# Editing a nanobody against a PemK-like protein

The target is a PemK-like protein from Cyanobacteriota.

Target sequence: MTTILPGEFWVAELPFTSGKISKKRPVLVLWLDGQDVVVAAVTSAKPRSRMDIELEDWAASGLRVASTVRLSRLDCLETSLLLGKIGQISPSDAETVKEIWDLEIKPQF

Starting nanobody (both chains are numbered sequentially): QVQLQESGGGLVQAGGSLRLSCAVSGIDIRGFTMYWYRQAPGKQRELVAIIVYTGSINYADSAKGRFTISRDNTKNTVYLQMDNLKPEDTAVYYCNAWNEDDDYWGQGTQVTVSS

A model of the two together, with the target as the first chain:
Amino acid sequence: MTTILPGEFWVAELPFTSGKISKKRPVLVLWLDGQDVVVAAVTSAKPRSRMDIELEDWAASGLRVASTVRLSRLDCLETSLLLGKIGQISPSDAETVKEIWDLEIKPQF
Amino acid sequence: QVQLQESGGGLVQAGGSLRLSCAVSGIDIRGFTMYWYRQAPGKQRELVAIIVYTGSINYADSAKGRFTISRDNTKNTVYLQMDNLKPEDTAVYYCNAWNEDDDYWGQGTQVTVSS
């Protein structure tokens, strides 16, 4: 059995709402909750908001191209939708993600 | 021009084995995550096996212990060894090559397992 851990990058299959179309993308595992996992999207696009974190150590983390973690794009997935492990976030990139999370990720009401 | 060509399908008795091949041209498979999917009539397409470009491998629960994905980078080819086949494995099997920019599919090869 493959264990999923927070801070790992995985290829995930993200189903669209009512359609049969799904999309694969890299994700960063944030935490697990039973059979569910909360993830942030990973993209090759440049940051578009304060919640986007450009990874410094993307290559050492196993990502194929320079990549951005989008804390503005969170999903809760069943663990079965994590298809394969890519790698693991570096300590310094993890610190950046946590700093941005603590500053920006909160209800606006 | 990218092509993924599956082969090795056919009719086999339950308990038998088949080896599927996906010959790839136009891209280097080392830069892609490679998948086998299958789709039986009237059912949704489902993942069977994956080999991530980093070398990590995973299987659907239905395939674990019976199927083995592998790749040969010198032949630019991905394989699915299927052992102890069951009638439930009857489906069209598709090869898929994915990275963040591209998503290529083969045309599929029919596998039919008779009881």

Every structure and effect described here comes from computational prediction, not from measurement.

## The CDR3 tip and CDR2

In simulations of the complex, the variant with T54A and E100D is predicted to bind far less favorably than the parent sequence, initially the starting nanobody. In the parent, T54 of CDR2 rests against target I86, while E100 of CDR3 touches target P26 and forms a salt bridge with target R64. Aspartate keeps the charge but shortens the reach, and alanine offers less surface. Either could matter, but the variant has no reliable placement on the target to inspect.

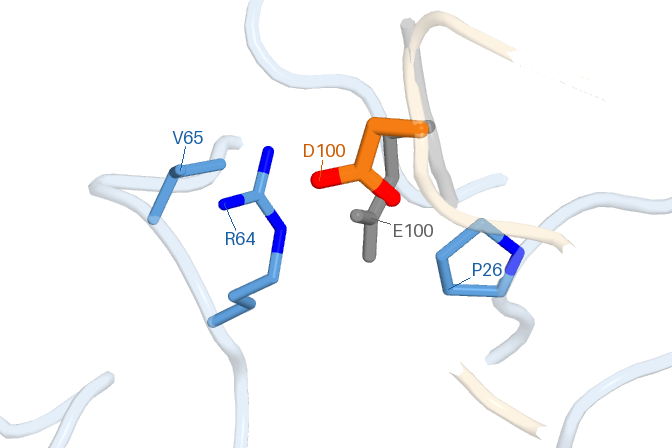
E100D near target P26, R64 and V65, with the old side chain gray, the new one orange and target residues blue. Throughout, dashed lines are the polar contacts of just the one model drawn; the text counts only contacts that most of the models share.

With N99D and E100Y, the binder is predicted to bind less tightly. Both CDR3 residues originally meet target R64. The pair shifts a negative charge one position along and puts a bulky ring where the salt bridge was. The binding arrangement becomes uncertain, suggesting that an acid merely near R64 may not be enough.

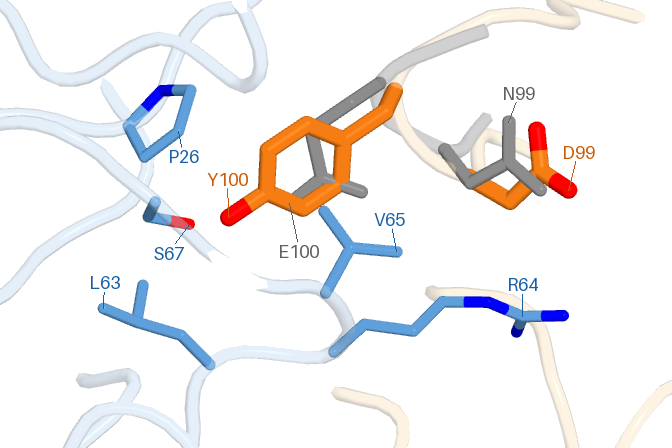
N99D and E100Y with target P26, L63, R64, V65 and S67.

After I50A and T54S, the predicted affinity is much lower. These CDR2 edits trim side chains that lie against target L83 and I86, respectively. Lost hydrophobic contact is a plausible cause, though the model cannot position the variant with confidence and the two edits cannot be separated.

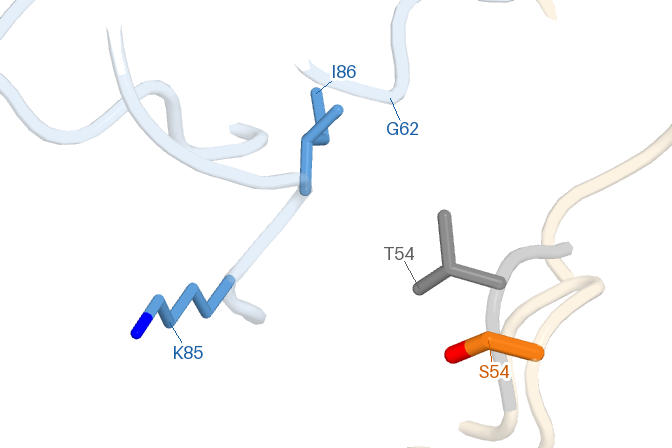
T54S, laid onto the parent's pose, near target G62, K85 and I86.

The predicted effect of I50P alone is strongly unfavorable for binding. The I50 contact with target L83 gives way to an unresolved interface. Proline restricts the backbone and lacks an amide hydrogen, so it may distort the strand that supports CDR2.

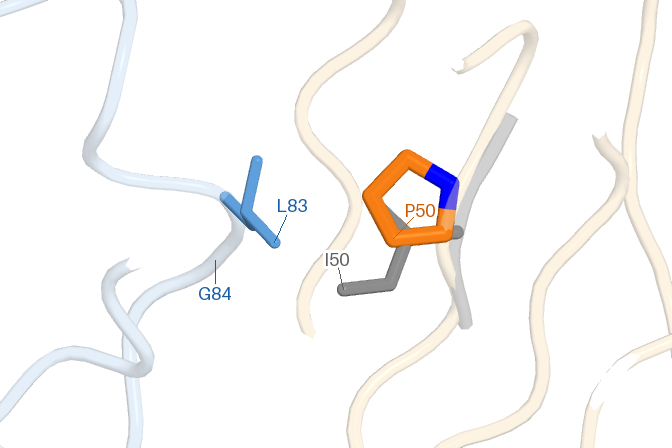
I50P beside target L83 and G84.

## Around target R64 and P26

The variant combining Y53M and W98D is predicted to be sharply affinity-lowering. Y53 in CDR2 lies against target G62 and R64 and hydrogen-bonds to their backbone. W98 in CDR3 spreads across target V11, K24, R25 and P26. Methionine cannot donate a side-chain hydrogen bond, and aspartate cannot cover a tryptophan's footprint, which may be why no dependable complex emerges.

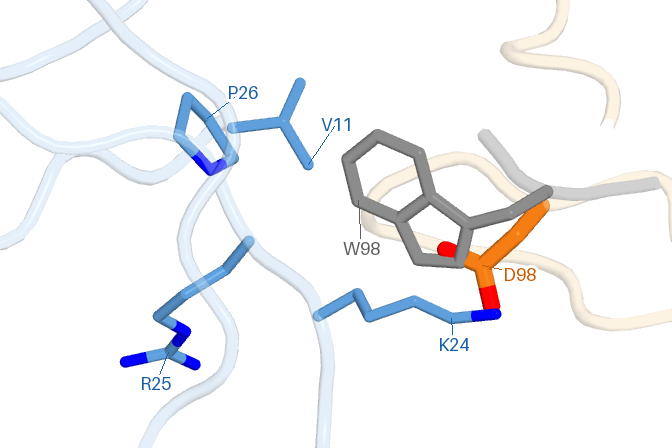
W98D among target V11, K24, R25 and P26.

Once Y53S is made by itself, the modelled interaction is severely undermined, and the binder's placement becomes doubtful. Serine keeps a hydroxyl but loses the ring. The likely lesson is that tyrosine supplies both the reach to the backbone of target G62 and R64 and a flat surface to lay against them.

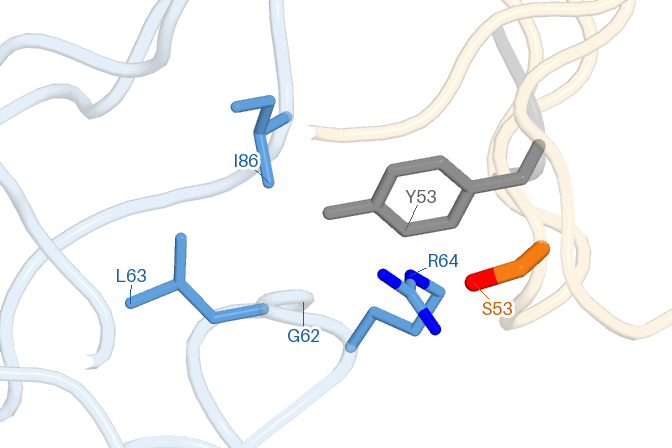
Y53S near target G62, L63, R64 and I86.

In simulations, the variant with V52D and Y53D is expected to bind far less favorably than the parent sequence and finds no convincing orientation. Besides removing the tyrosine, it puts a charge where V52 of CDR2 nestles against target G84 and I86. Burying a carboxylate there is probably costly, although losing Y53 could suffice to explain the result.

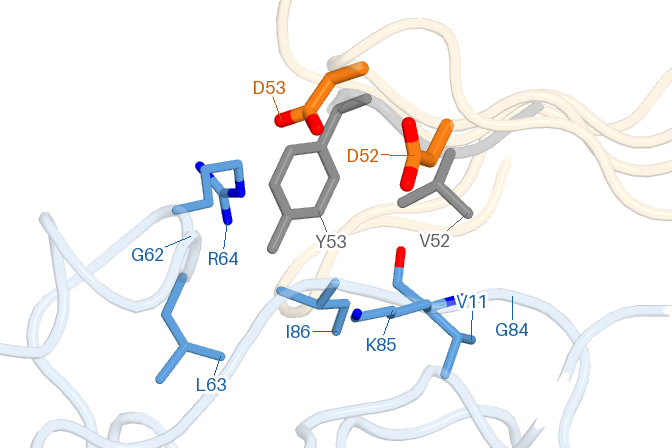
V52D and Y53D, laid onto the parent's pose, near target G62, R64, G84 and I86.

## CDR1 and the target strand from L83 to I86

With G31D and S56F, the binder is predicted to bind more tightly, and this variant becomes the parent sequence. Position 31 in CDR1 only grazes target R64 before and after. In CDR2, S56 gives up a hydrogen bond to the backbone of target K85, and the new ring settles against target W10, G84 and K85. Binder T54 also loses contact with target I86. Added nonpolar surface may help, as may an acid in the vicinity of R64, but neither edit is isolated.

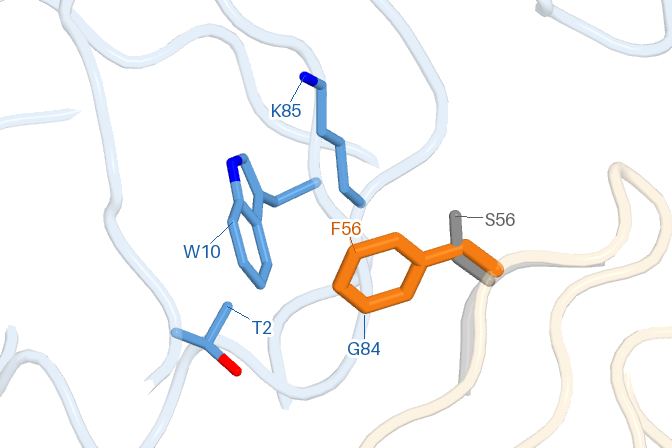
S56F with target T2, W10, G84 and K85.

After F56L and N99E, the computed affinity is much lower, with no trustworthy model of the contacts. Leucine may fit less well than a flat ring against target W10, G84 and K85. N99, which touches target R64, becomes a third consecutive acid beside binder E100 and D101, where repulsion could disturb the loop.

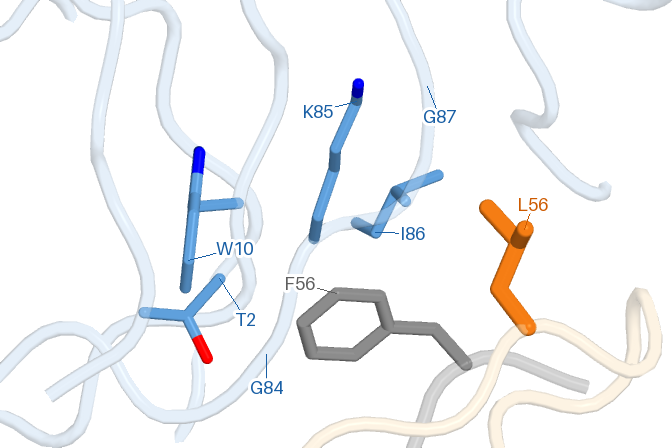
F56L near target W10, G84, K85 and I86.

Pairing Y53L with N58S has a strongly unfavorable predicted effect. Leucine cannot reproduce the tyrosine's hydrogen bonds to target G62 and R64. Serine may be too short to replace the bond from N58, in CDR2, to the backbone of target L83. Both explanations are tentative because the docking is uncertain.

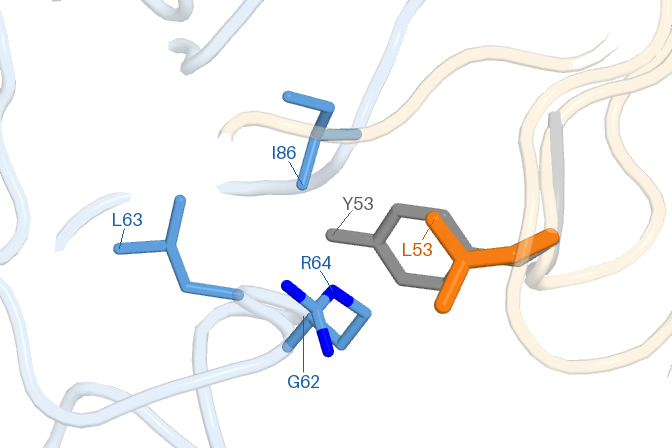
Y53L, laid onto the parent's pose, near target G62, L63, R64 and I86.

Variant D31N is predicted to be roughly affinity-preserving. Like aspartate, asparagine only brushes target R64, so a negative charge at this peripheral position seems unnecessary. The parent sequence keeps D31.

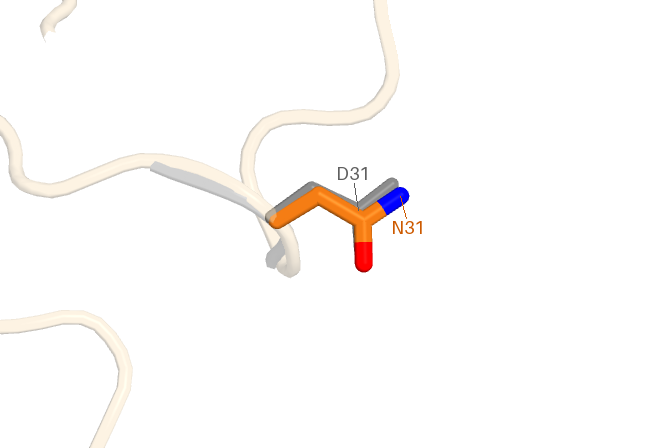
D31N, with no target residue close enough to be drawn.

## The neighborhood of target K24 and L83

Once N58Y and W98F are made, the modelled interaction is greatly weakened and loses its well-defined geometry. Tyrosine may be too bulky where N58 bonds to the backbone of target L83. Phenylalanine remains aromatic but offers less surface than W98 does to target V11, K24 and P26. Either edit could be responsible.

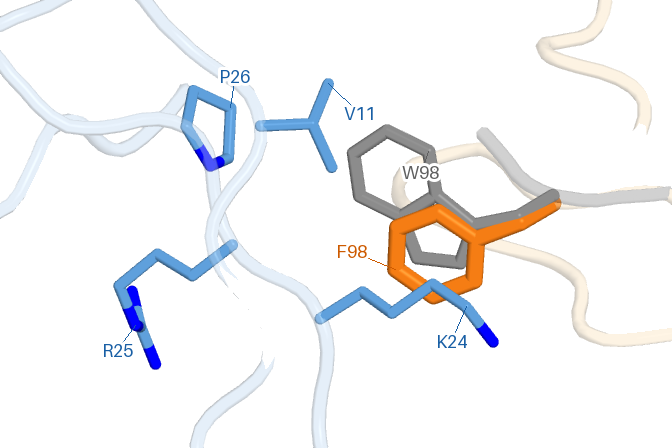
W98F, laid onto the parent's pose, among target V11, K24, R25 and P26.

In simulations, the variant with Y35F and F56S is predicted to bind more favorably and becomes the parent sequence. Without its hydroxyl, the CDR1 ring at position 35 still rests on target K24 and now also meets target L83, a leucine that plausibly prefers a nonpolar neighbor. S56 regains its hydrogen bond to the backbone of target K85 as the ring contacts disappear. The gain belongs to the pair, but it shows that F56 is dispensable in this setting.

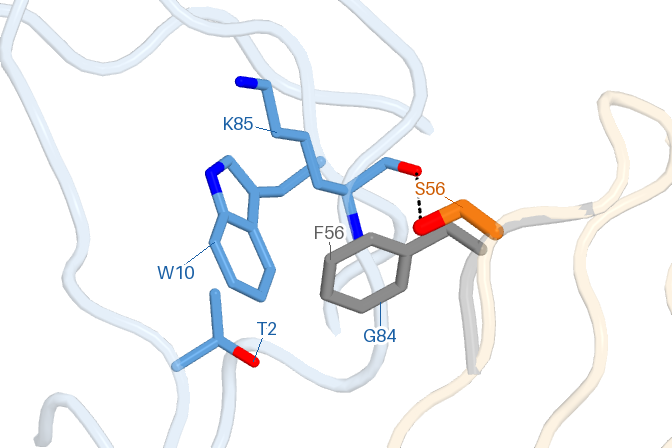
F56S with target T2, W10, G84 and K85.

With I50V, the binder is predicted to bind more tightly, and the edit is carried forward. I50 presses against target L83 and G84, whereas valine only skims them, so the contacts do not explain the gain. Valine may relieve crowding while keeping a branched, strand-friendly side chain, which the earlier alanine and proline lack.

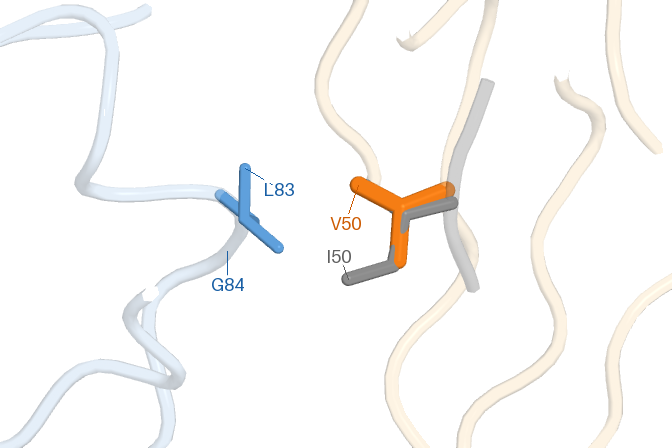
I50V beside target L83 and G84.

## The target loop from G62 to R64

After F35Y and Y53R, the expected affinity is far lower, and the model no longer settles on a binding mode. The first edit returns a hydroxyl to the ring beside target K24 and L83. The second replaces the tyrosine lying along target G62, L63 and R64 with a flexible, positive side chain that R64 may repel.

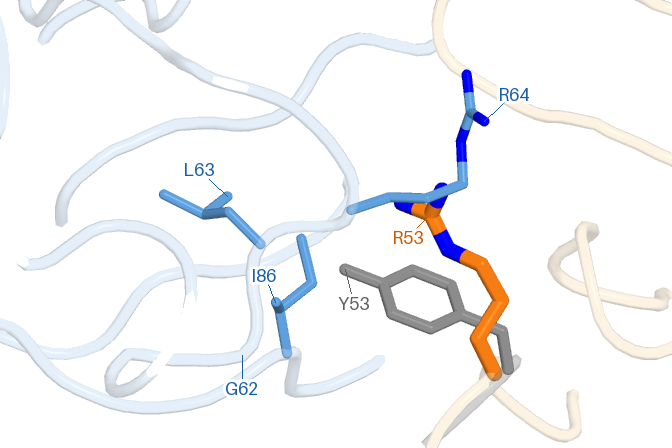
Y53R, laid onto the parent's pose, near target G62, L63, R64 and I86.

The predicted effect of Y53T alone is unfavorable for binding. Threonine keeps no consistent contact with the target, in place of tyrosine's backbone hydrogen bonds and its fit along target G62, L63 and R64. As with serine, a hydroxyl on a short side chain seems unable to span the gap.

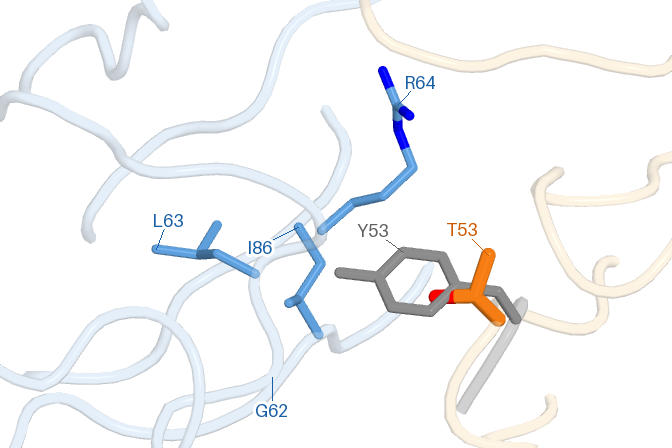
Y53T near target G62, L63, R64 and I86.

## What this target wants from a binder

The best design carries G31D, Y35F and I50V. It is predicted to bind far better than the starting nanobody, with a confidently modelled interface.

Final sequence: QVQLQESGGGLVQAGGSLRLSCAVSGIDIRDFTMFWYRQAPGKQRELVAVIVYTGSINYADSAKGRFTISRDNTKNTVYLQMDNLKPEDTAVYYCNAWNEDDDYWGQGTQVTVSS

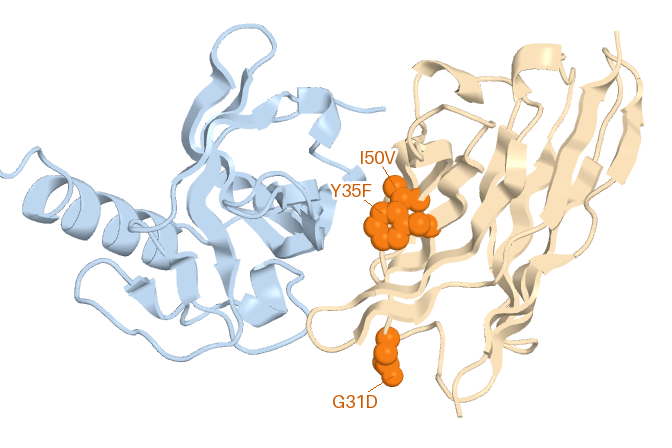
The final complex, with the target pale blue, the binder pale orange and side chains that differ from the start as orange spheres.

The predictions favor tyrosine at binder position 53, joining a broad ring to hydrogen bonds with the backbone of target G62 and R64. Every variant that replaces it fares worse, including two single edits. They also favor keeping CDR3 intact, with W98 covering target V11 and K24 to P26, N99 touching target R64, and E100 and D101 forming salt bridges to that arginine. The evidence here is less direct, since CDR3 edits always have a partner.

Target K24 takes hydrogen bonds from binder Y37, in the framework, and N96, in CDR3, both untested. Along target L83 to I86, the favored binder offers nonpolar F35, V50 and V52, while the small polar S56 and N58 bond to the target backbone. N58 also bonds to target T2, and framework K64 touches target M1. Binder position 31 accepts either aspartate or asparagine.

The predictions argue against proline at binder position 50 and against replacing Y53. More tentatively, they discourage shrinking W98, replacing N58 or E100, and adding acids at 52 or 99.